# A helical minibinder against a Campylobacterales nucleotidyltransferase

Our target was a nucleotidyltransferase from Campylobacterales, or possibly just one domain of it.

Here is the target sequence: MISKDLVLDYLKQYKKKHTKDYNLNKIGLFGSIARGDNNKHSDLDIVVEFSKPNLFVQAGIMEDLKEKFNVDVDVIALSNHMNPKLLNRINKDVIYV

And here is the starting binder, with 76 residues and three helices: MRYFDARLARRYERSENLPPREHYRELLEMAAELEEMIELAERNFRRRERRIYKKLKEIIEKELAELEEQIEEEEQ

Predicted structure:
């Protein structure tokens, strides 16, 4: 079963490595794994903020995390016109690194 | 980098600053373009390109669903 602490440690390193080349301002964990109520089938729910959005970078992050943790990964990019209900759900449990 | 990839990335970046209905329309057009590219990659046996474009389309489709809900709520 995936470890919340291992995920957070990896995300810290990932952010340091990719802040400049991915324009990555924020990366965080939310959802069941962040809350600690995950099971072996839980998705890895990730939120990112880019200073300059890039669809290919977002897909690459999904691939990197899938390869590292061998789980299904959902990556959501923060945006100015984001659904407020979705943003509120993320903000309830997000842990930014 | 392919011309399509660069153009799609730029279009996606610009669409984020549009009002919800215009943003939705742009994403819908990008999804349609990606479907065409997926079919082309399949016909040309370009498995890596097909996989990438399918993942991009998945991202866009999730954003379309969120935008659709937002637009319906704001226009109630």
């Amino acid at each position: 079963m995936i470890s919340k602490d291992l995920v957070l440690d990896y995300l810290k390193q990932y952010k340091k490595k990719h802040t400049k080349d991915y324009n990555l301002n924020k990366i965080g964990l939310f959802g069941s794994i962040a809350r600690g109520d995950n099971n072996k089938h839980s998705d890895l729910d990730i939120v990112v903020e880019f200073s300059k959005p890039n669809l290919f970078v977002q897909a690459g992050i999904m691939e990197d995390l899938k390869e590292k943790f061998n789980v299904d990964v959902d990556v959501i990019a923060l945006s100015n016109h984001m659904n407020p209900k979705l943003l509120n759900r993320i903000n309830k449990d997000v842990i930014y690194v | 980098m392919r011309y399509f990839d660069a153009r799609l990335a730029r279009r996606y970046e610009r669409s984020e600053n549009l009002p919800p209905r215009e943003h939705y329309r742009e994403l819908l057009e990008m999804a349609a373009e990606l479907e065409e590219m997926i079919e082309l990659a399949e016909r040309n046996f370009r498995r890596r390109e097909r996989r990438i474009y399918k993942k991009l389309k998945e991202i866009i489709e999730k954003e379309l669903a969120e935008l659709e809900e937002q637009i319906e709520e704001e226009e109630q």

The site centered on a target helix bearing Phe56, Ala59, Met62 and Glu63, and on the loop before it, with Lys52, Pro53 and Leu55. Nearby lay a second stretch of the target, running from Ser79 to Leu86. All the structures and outcomes you will meet were computed from models of the interface, and none was measured. Each design was made by changing the running best and was then compared with it.

## Around the target's Phe56 and Pro84

We began with D5A+H23F+I52V. The binder's Asp5, in the opening loop, and Ile52, in helix 3, both lay against the target's Phe56, while His23, in helix 2, had no lasting partner. Given these changes, the binder was predicted to bind far worse, so the starting design stayed. The model could no longer place the binder with confidence. Shortening two side chains beside Phe56 may have loosened the fit, but this design alone could not tell us which change mattered.

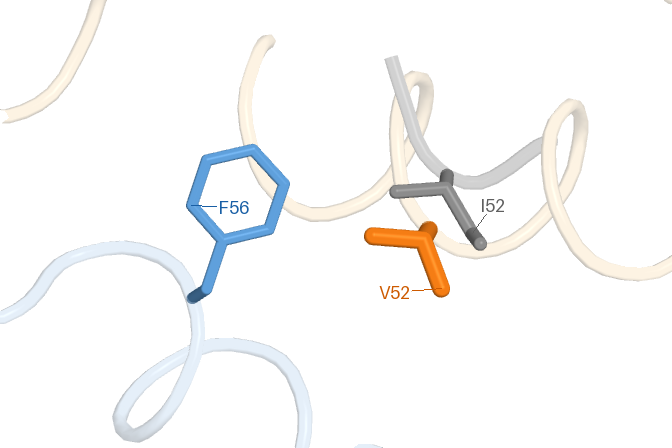
The binder's I52V beside the target's Phe56, with the old side chain in gray, the new one in orange and the target in blue, as in all the close-ups. Each close-up shows one of several predicted models, with close polar atoms joined by dashes; the discussion ignores those that don't recur across predictions.

Next came Q70L, far along helix 3, where the binder's glutamine rested on the target's Asn83 and Pro84. Note the outcome here: predicted affinity improved greatly, and this became the running best. The leucine itself only grazed the target's His81 and Pro84. However, the binder's Glu69 gained a hydrogen bond to the target's Asn83 and a salt bridge to its Lys85, taking over from the binder's Glu73 at that lysine. Leucine favors helices and suits a nonpolar proline ring, so it may have helped seat this end of the helix.

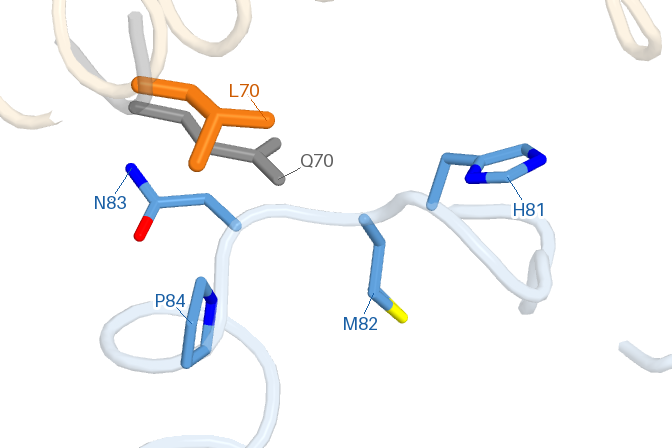
The binder's Q70L with the target's His81, Met82, Asn83 and Pro84.

E13D shortened a glutamate in the binder's helix 1 that leaned on the target's Lys52. Predicted binding fell far below the running best, and the change was dropped. The aspartate merely brushed the target's Pro53, and the binder's Glu69 lost its salt bridge to the target's Lys85. Since the charge was unchanged, the likely trouble was shorter reach, perhaps along with aspartate's poorer fit in a helix.

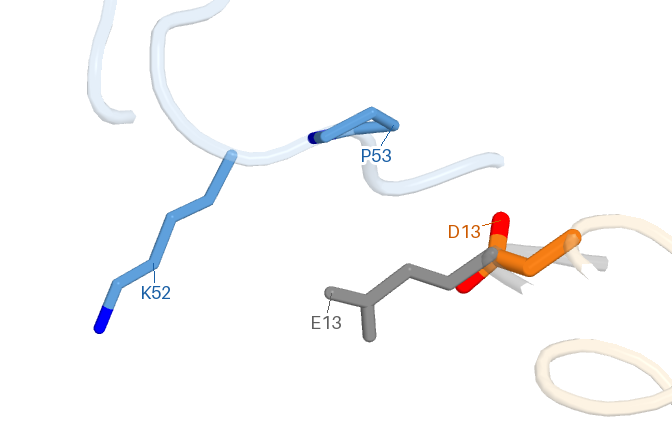
The binder's E13D with the target's Lys52 and Pro53.

L8Q also fell in helix 1, where the binder's leucine sat against the target's Phe56. With glutamine there, the binder was expected to bind far worse, so Leu8 stayed. No reliable bound arrangement emerged. A flexible, polar amide was probably a poor replacement for leucine as a cover for that aromatic ring.

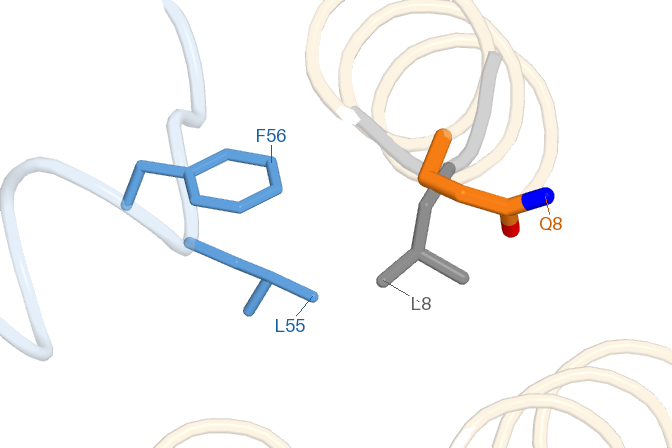
The binder's L8Q with the target's Leu55 and Phe56.

## The target's His81 loop and the Leu55–Phe56 patch

P20R replaced a proline at the start of the binder's helix 2 that had no regular contact with the target. Predicted affinity improved, and Arg20 joined Leu70 in the running best. The arginine reached the target's His81 only lightly, but the binder's His23 now settled against that histidine, and its Lys55 against the target's Ala59 and Met62. Removing the rigid proline may have let the binder adjust its seating.

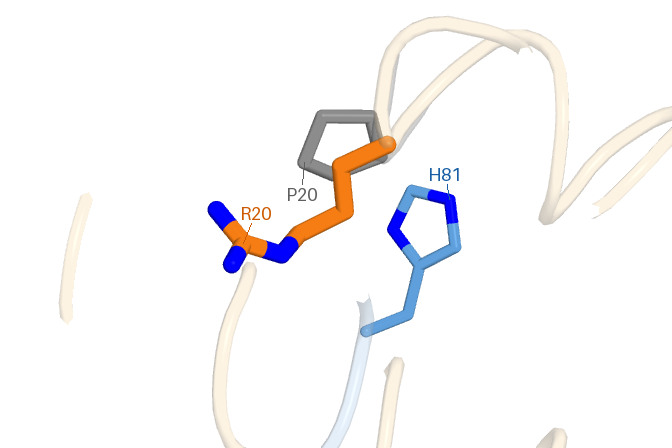
The binder's P20R near the target's His81.

Then came D5A on its own, in the loop where the binder's aspartate touched the target's Phe56. Computed binding was far down against the running best, and the aspartate was retained. Yet the alanine still lay against Phe56, so the contacts did not explain the loss.

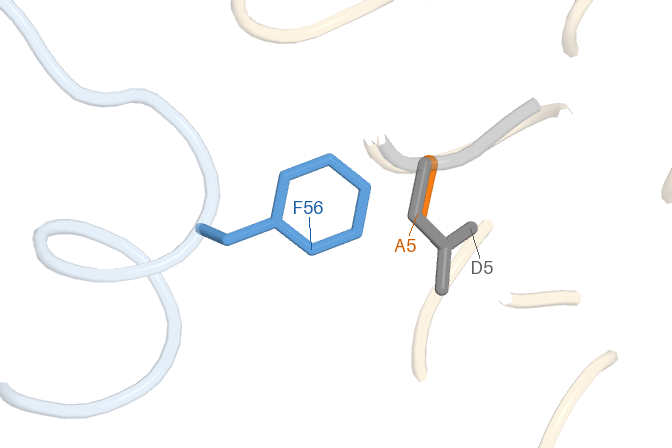
The binder's D5A beside the target's Phe56.

L8Q+P19W+K55L altered three parts of the binder. Leu8 lay on the target's Phe56, the loop residue Pro19 grazed its His81, and Lys55 in helix 3 lay across its Ala59 and Met62. Given this combination, the binder was predicted to bind worse, and none of it was kept.

The binder's Trp19 made fuller contact with the target's His81, its new Leu55 met the target's Met62, Glu63 and Lys66, and its Arg48 gained salt bridges to the target's Asp64 and Glu67. But the binder's helix 1 came away, with Gln8, Ala9 and Tyr12 all losing contacts. That echoed L8Q alone, and suggested that gains elsewhere could not make up for losing this hydrophobic patch.

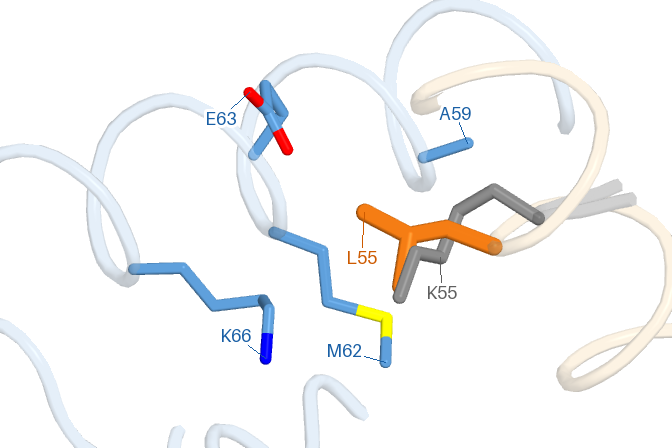
The binder's K55L with the target's Ala59, Met62, Glu63 and Lys66.

Y12M exchanged a tyrosine in the binder's helix 1 that spanned the target's Pro53 and Leu55. Predicted affinity weakened, so the tyrosine stayed. Methionine kept the contact with Leu55 but lost Pro53, while the binder's Glu16 picked up a backbone hydrogen bond with the target's Asn80. A slender chain probably covered this surface less well than a broad ring.

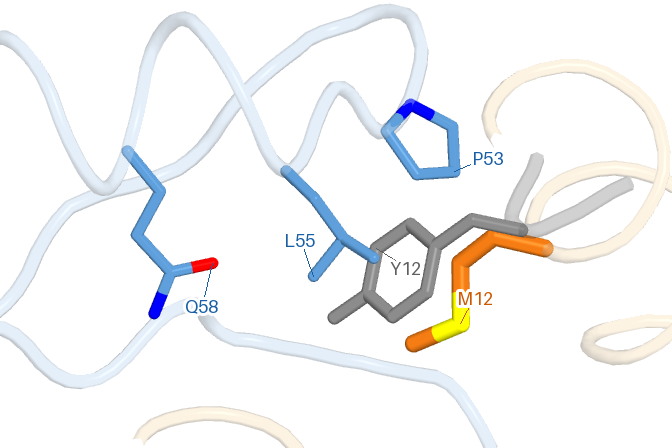
The binder's Y12M with the target's Pro53, Leu55 and Gln58.

L56A took us to the middle of the binder's helix 3, where a leucine pressed on the target's Leu55 and Phe56. Modelled binding went up, and Ala56 was carried forward. The alanine still touched both residues. In addition, the binder's Leu34 now reached the target's Phe56, and its Ile52 met the target's Ala59 and Glu63. The leucine may have been acting as a wedge, and a methyl group may have let the surrounding side chains close in.

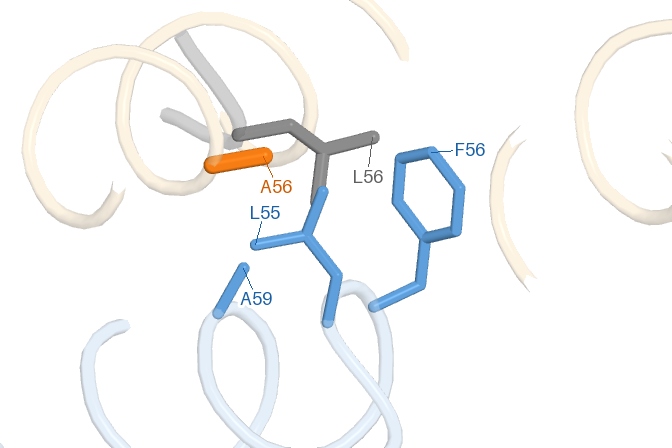
The binder's L56A with the target's Leu55, Phe56 and Ala59.

I52V, now alone, trimmed the binder's isoleucine lying on the target's Ala59 and Glu63. Given valine, the binder was expected to bind worse, so Ile52 remained. Valine only skimmed those residues and the target's Phe56, and the binder's Lys55 lost a salt bridge to the target's Glu63. Isoleucine's extra carbon seemed necessary to span the gap between the helices. Notice that less bulk was favored at binder position 56 and disfavored just one turn away.

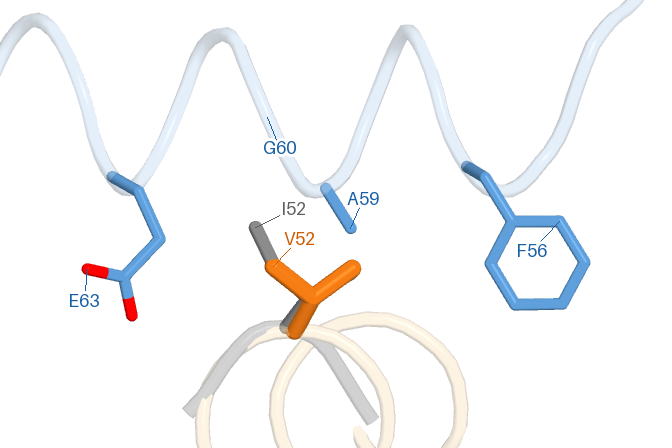
The binder's I52V with the target's Phe56, Ala59, Gly60 and Glu63.

Y12I returned to the binder's tyrosine over the target's Pro53 and Leu55. Predicted affinity weakened, and the change was set aside. Isoleucine held only Leu55. The binder's Glu16 and Met37 found new contacts, but its Ala9 left the target's Phe56, its Glu16 left Pro53, and its Lys62 stopped packing against the target's Asp74. As with methionine, being hydrophobic was apparently not enough without the breadth of a ring.

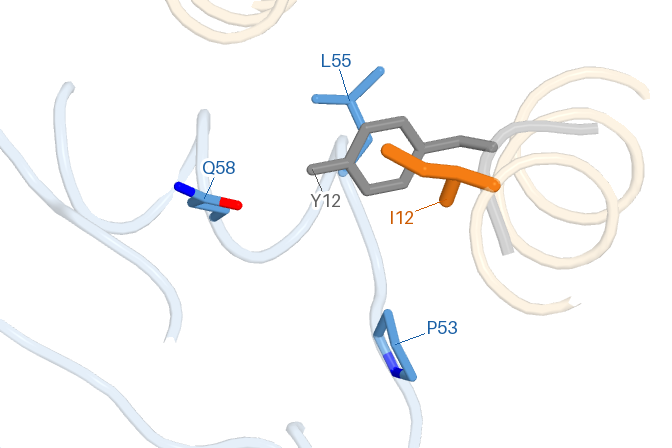
The binder's Y12I with the target's Pro53, Leu55 and Gln58.

H23F swapped the ring in the binder's helix 2 that by now rested on the target's His81. Computed binding was about level with the running best, which kept its histidine. Phenylalanine made the same contact. Elsewhere, the binder's Glu13 gained the target's Pro53, while its Glu66 packed less against the target's Asn83 and Leu86. Either flat ring seemed able to serve here.

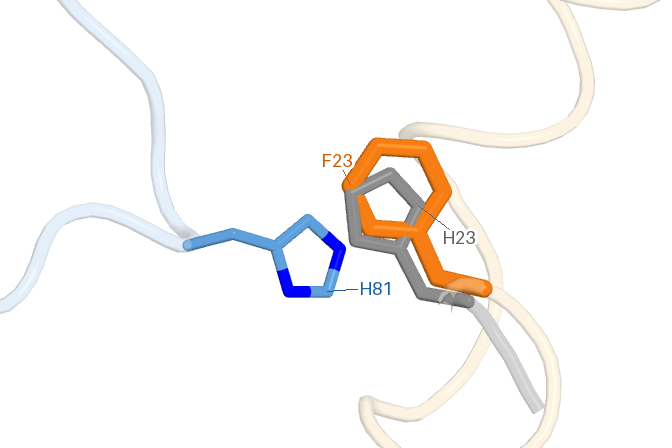
The binder's H23F beside the target's His81.

## Along the binder's third helix

L70A cut back the binder's leucine, which at this stage lay against the target's Asn83. With alanine in its place, the binder was predicted to bind worse, so the leucine was kept. Alanine scarcely reached Asn83. Because alanine also favors helices, the earlier gain from leucine probably depended on its nonpolar bulk, and not simply on a steadier helix.

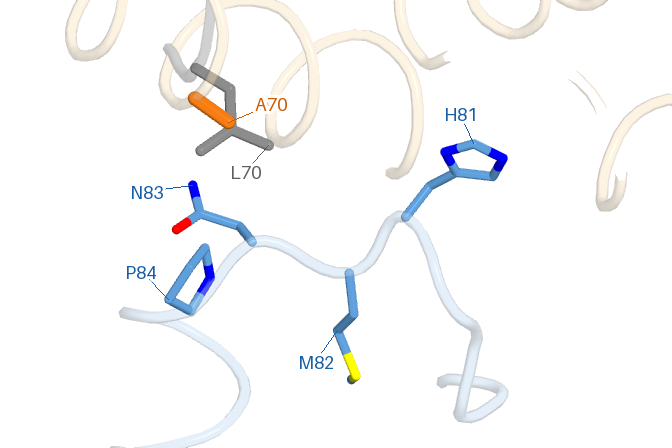
The binder's L70A with the target's His81, Met82, Asn83 and Pro84.

Next was E16Q+A32P+K55N. The binder's Glu16, in helix 1, touched the target's Pro53 and made a backbone hydrogen bond with its His81. Ala32, in helix 2, had no steady partner. The binder's Lys55 lay along the target's Ala59, Met62 and Glu63, forming a salt bridge with the glutamate. Predicted affinity improved, and all three changes entered the running best.

Gln16 kept the same contacts, and Pro32 remained clear of the target. Asn55 stayed against the target's Ala59 and Met62, and hydrogen-bonded to the backbone of Ala59 and to Glu63 and Lys66. The binder's Arg48 formed salt bridges with the target's Asp64 and Glu67, and its Phe4 reached the target's Phe56, though its Tyr12 slipped off Pro53. An amide can both donate and accept hydrogen bonds, which plausibly suited this mix of charges. Still, no design isolated any of these changes, so the credit belongs to the set.

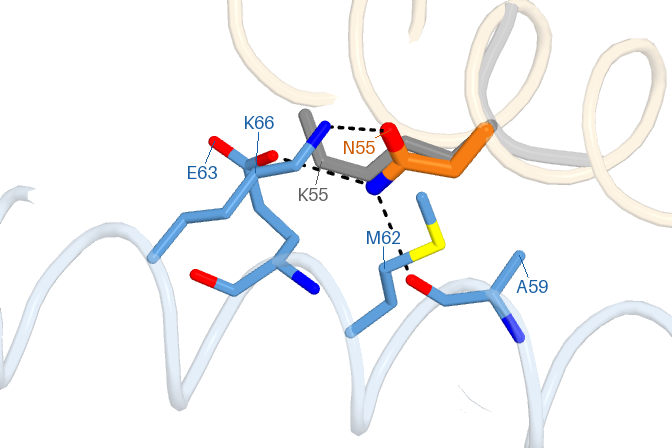
The binder's K55N with the target's Ala59, Met62, Glu63 and Lys66.

## The rim of the interface

D5A came up again, with the binder's Asp5 now only brushing the target's Phe56. Predicted binding was essentially flat, and the running best was unchanged. Ala5 and the binder's Met37 both lay against Phe56, while its Phe4 moved off. The same change had been very costly earlier, so its effect apparently depended on the rest of the binder, perhaps because the interface now had more support elsewhere.

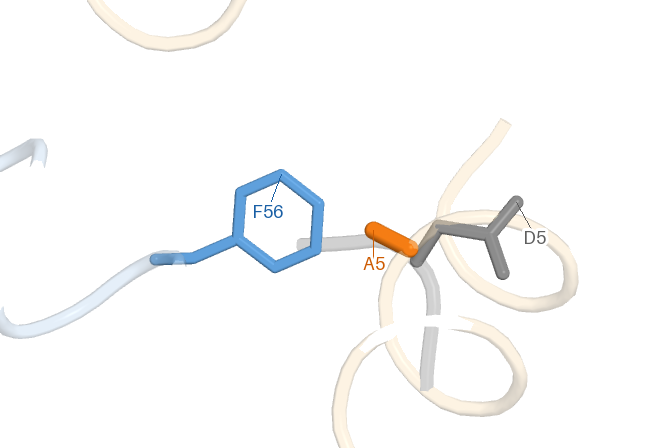
The binder's D5A next to the target's Phe56.

H23F also returned, with the binder's histidine still on the target's His81. Given phenylalanine, the binder was expected to bind about the same, and His23 stayed. The new ring took up the same contact, again suggesting that histidine's polar nitrogens added little here.

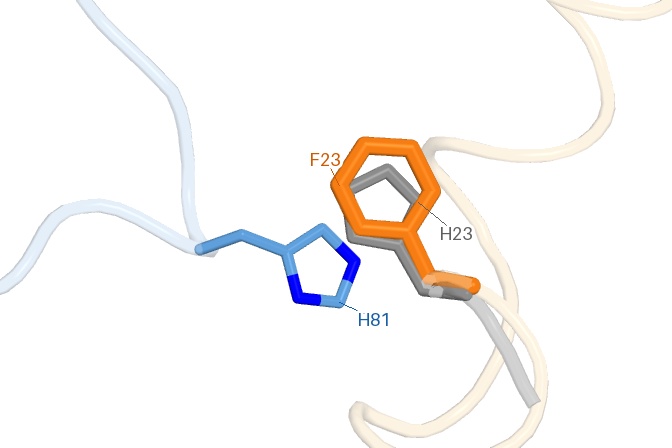
The binder's H23F next to the target's His81.

E66D shortened a glutamate in the binder's helix 3 that hydrogen-bonded to the target's Asn83 and lay against both Asn83 and Leu86. Predicted affinity was left about where it was, and the change was not adopted. Aspartate still touched Asn83 but gave up the hydrogen bond and Leu86. Those contacts may have been worth little, since an exposed hydrogen bond has to compete with water.

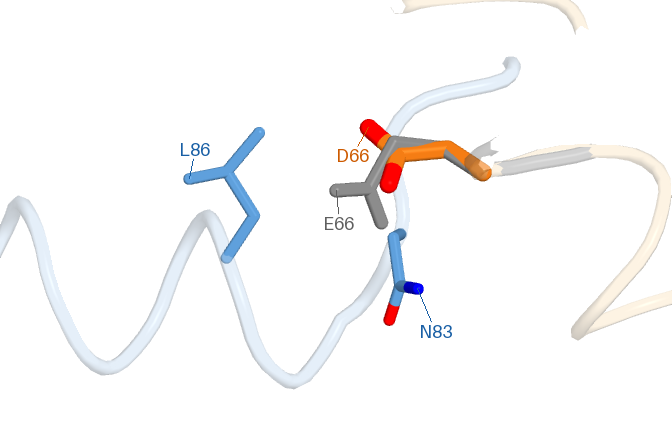
The binder's E66D with the target's Asn83 and Leu86.

D5A+L8H+Y12W reworked the binder's opening loop and helix 1. Asp5 grazed the target's Phe56, Leu8 lay against it, and Tyr12 rested on the target's Leu55. Modelled binding was about even with the running best, so these changes were left behind. Ala5 and His8 both met Phe56, and Trp12 spread over the target's Pro53, Asn54 and Leu55. The binder's Glu13 and Met37 gained contacts, while its Phe4 and Glu66 lost some. Histidine's ring may have covered Phe56 as glutamine could not, although the other changes could have masked a cost.

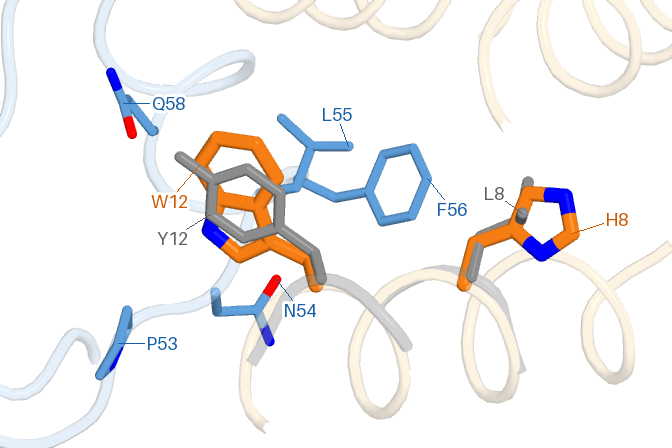
The binder's Y12W and L8H with the target's Pro53, Asn54, Leu55, Phe56 and Gln58.

In Y12W+H23F+E61M, the binder's Tyr12 started on the target's Leu55 and its His23 on the target's His81, while Glu61 in helix 3 had no lasting contact. Given this set, the binder was predicted to bind much as before, and the running best stood. Trp12 again covered the target's Pro53, Asn54 and Leu55, Phe23 stayed on His81, and Met61 found no partner. Tryptophan seemed an acceptable ring at position 12, but its wider footprint brought no net gain in either combination.

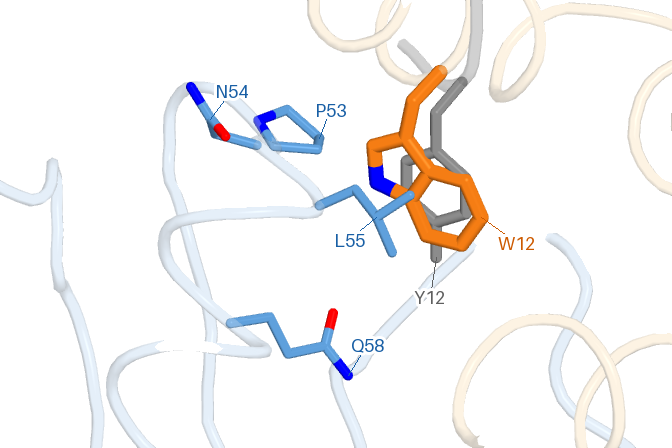
The binder's Y12W with the target's Pro53, Asn54, Leu55 and Gln58.

## What this target wants from a binder

The best design overall carried E16Q+P20R+A32P+K55N+L56A+Q70L. It was predicted to bind far better than the starting design, and its interface was modelled with confidence.

Here is its sequence: MRYFDARLARRYERSQNLPRREHYRELLEMAPELEEMIELAERNFRRRERRIYKNAKEIIEKELAELEELIEEEEQ

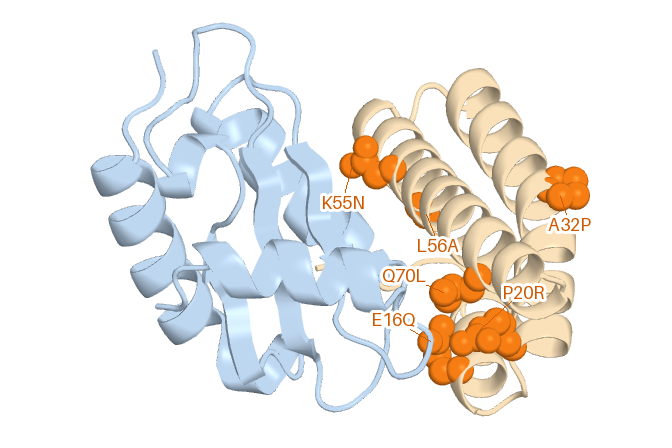
The whole final complex, with the target in pale blue, the binder in pale orange and the side chains that differ from the start as orange spheres.

Above all, the predictions favored a snug, mostly nonpolar cover for the target's Leu55, Phe56 and Ala59. On the binder, that meant leucine at 8, an aromatic ring at 12, isoleucine at 52 and a small alanine at 56. The binder's Phe4, Ala9, Leu34, Tyr53, Ile59 and Ile60 completed the cover in the model, though they were never varied.

Around that core, the predictions favored the reach of glutamate at binder position 13, toward the target's Lys52, and the bulk of leucine at 70, beside the target's Asn83 and Pro84. Near the target's His81, they preferred arginine to proline at binder position 20 and accepted histidine or phenylalanine at 23. The target's charged patch of Glu63, Asp64, Lys66 and Glu67 was met by the binder's Arg48, Arg51 and Asn55, the last favored only as part of a set.

The predictions argued against glutamine at binder position 8, methionine or isoleucine at 12, shorter side chains at 13, 52 and 70, and the bulk of leucine at 56. Alanine at 5 was either costly or neutral depending on its surroundings, while position 66 tolerated a shorter acid. Throughout, added contacts did not guarantee better predicted binding, and the models seemed to reward side chains whose size let their neighbors fit as well.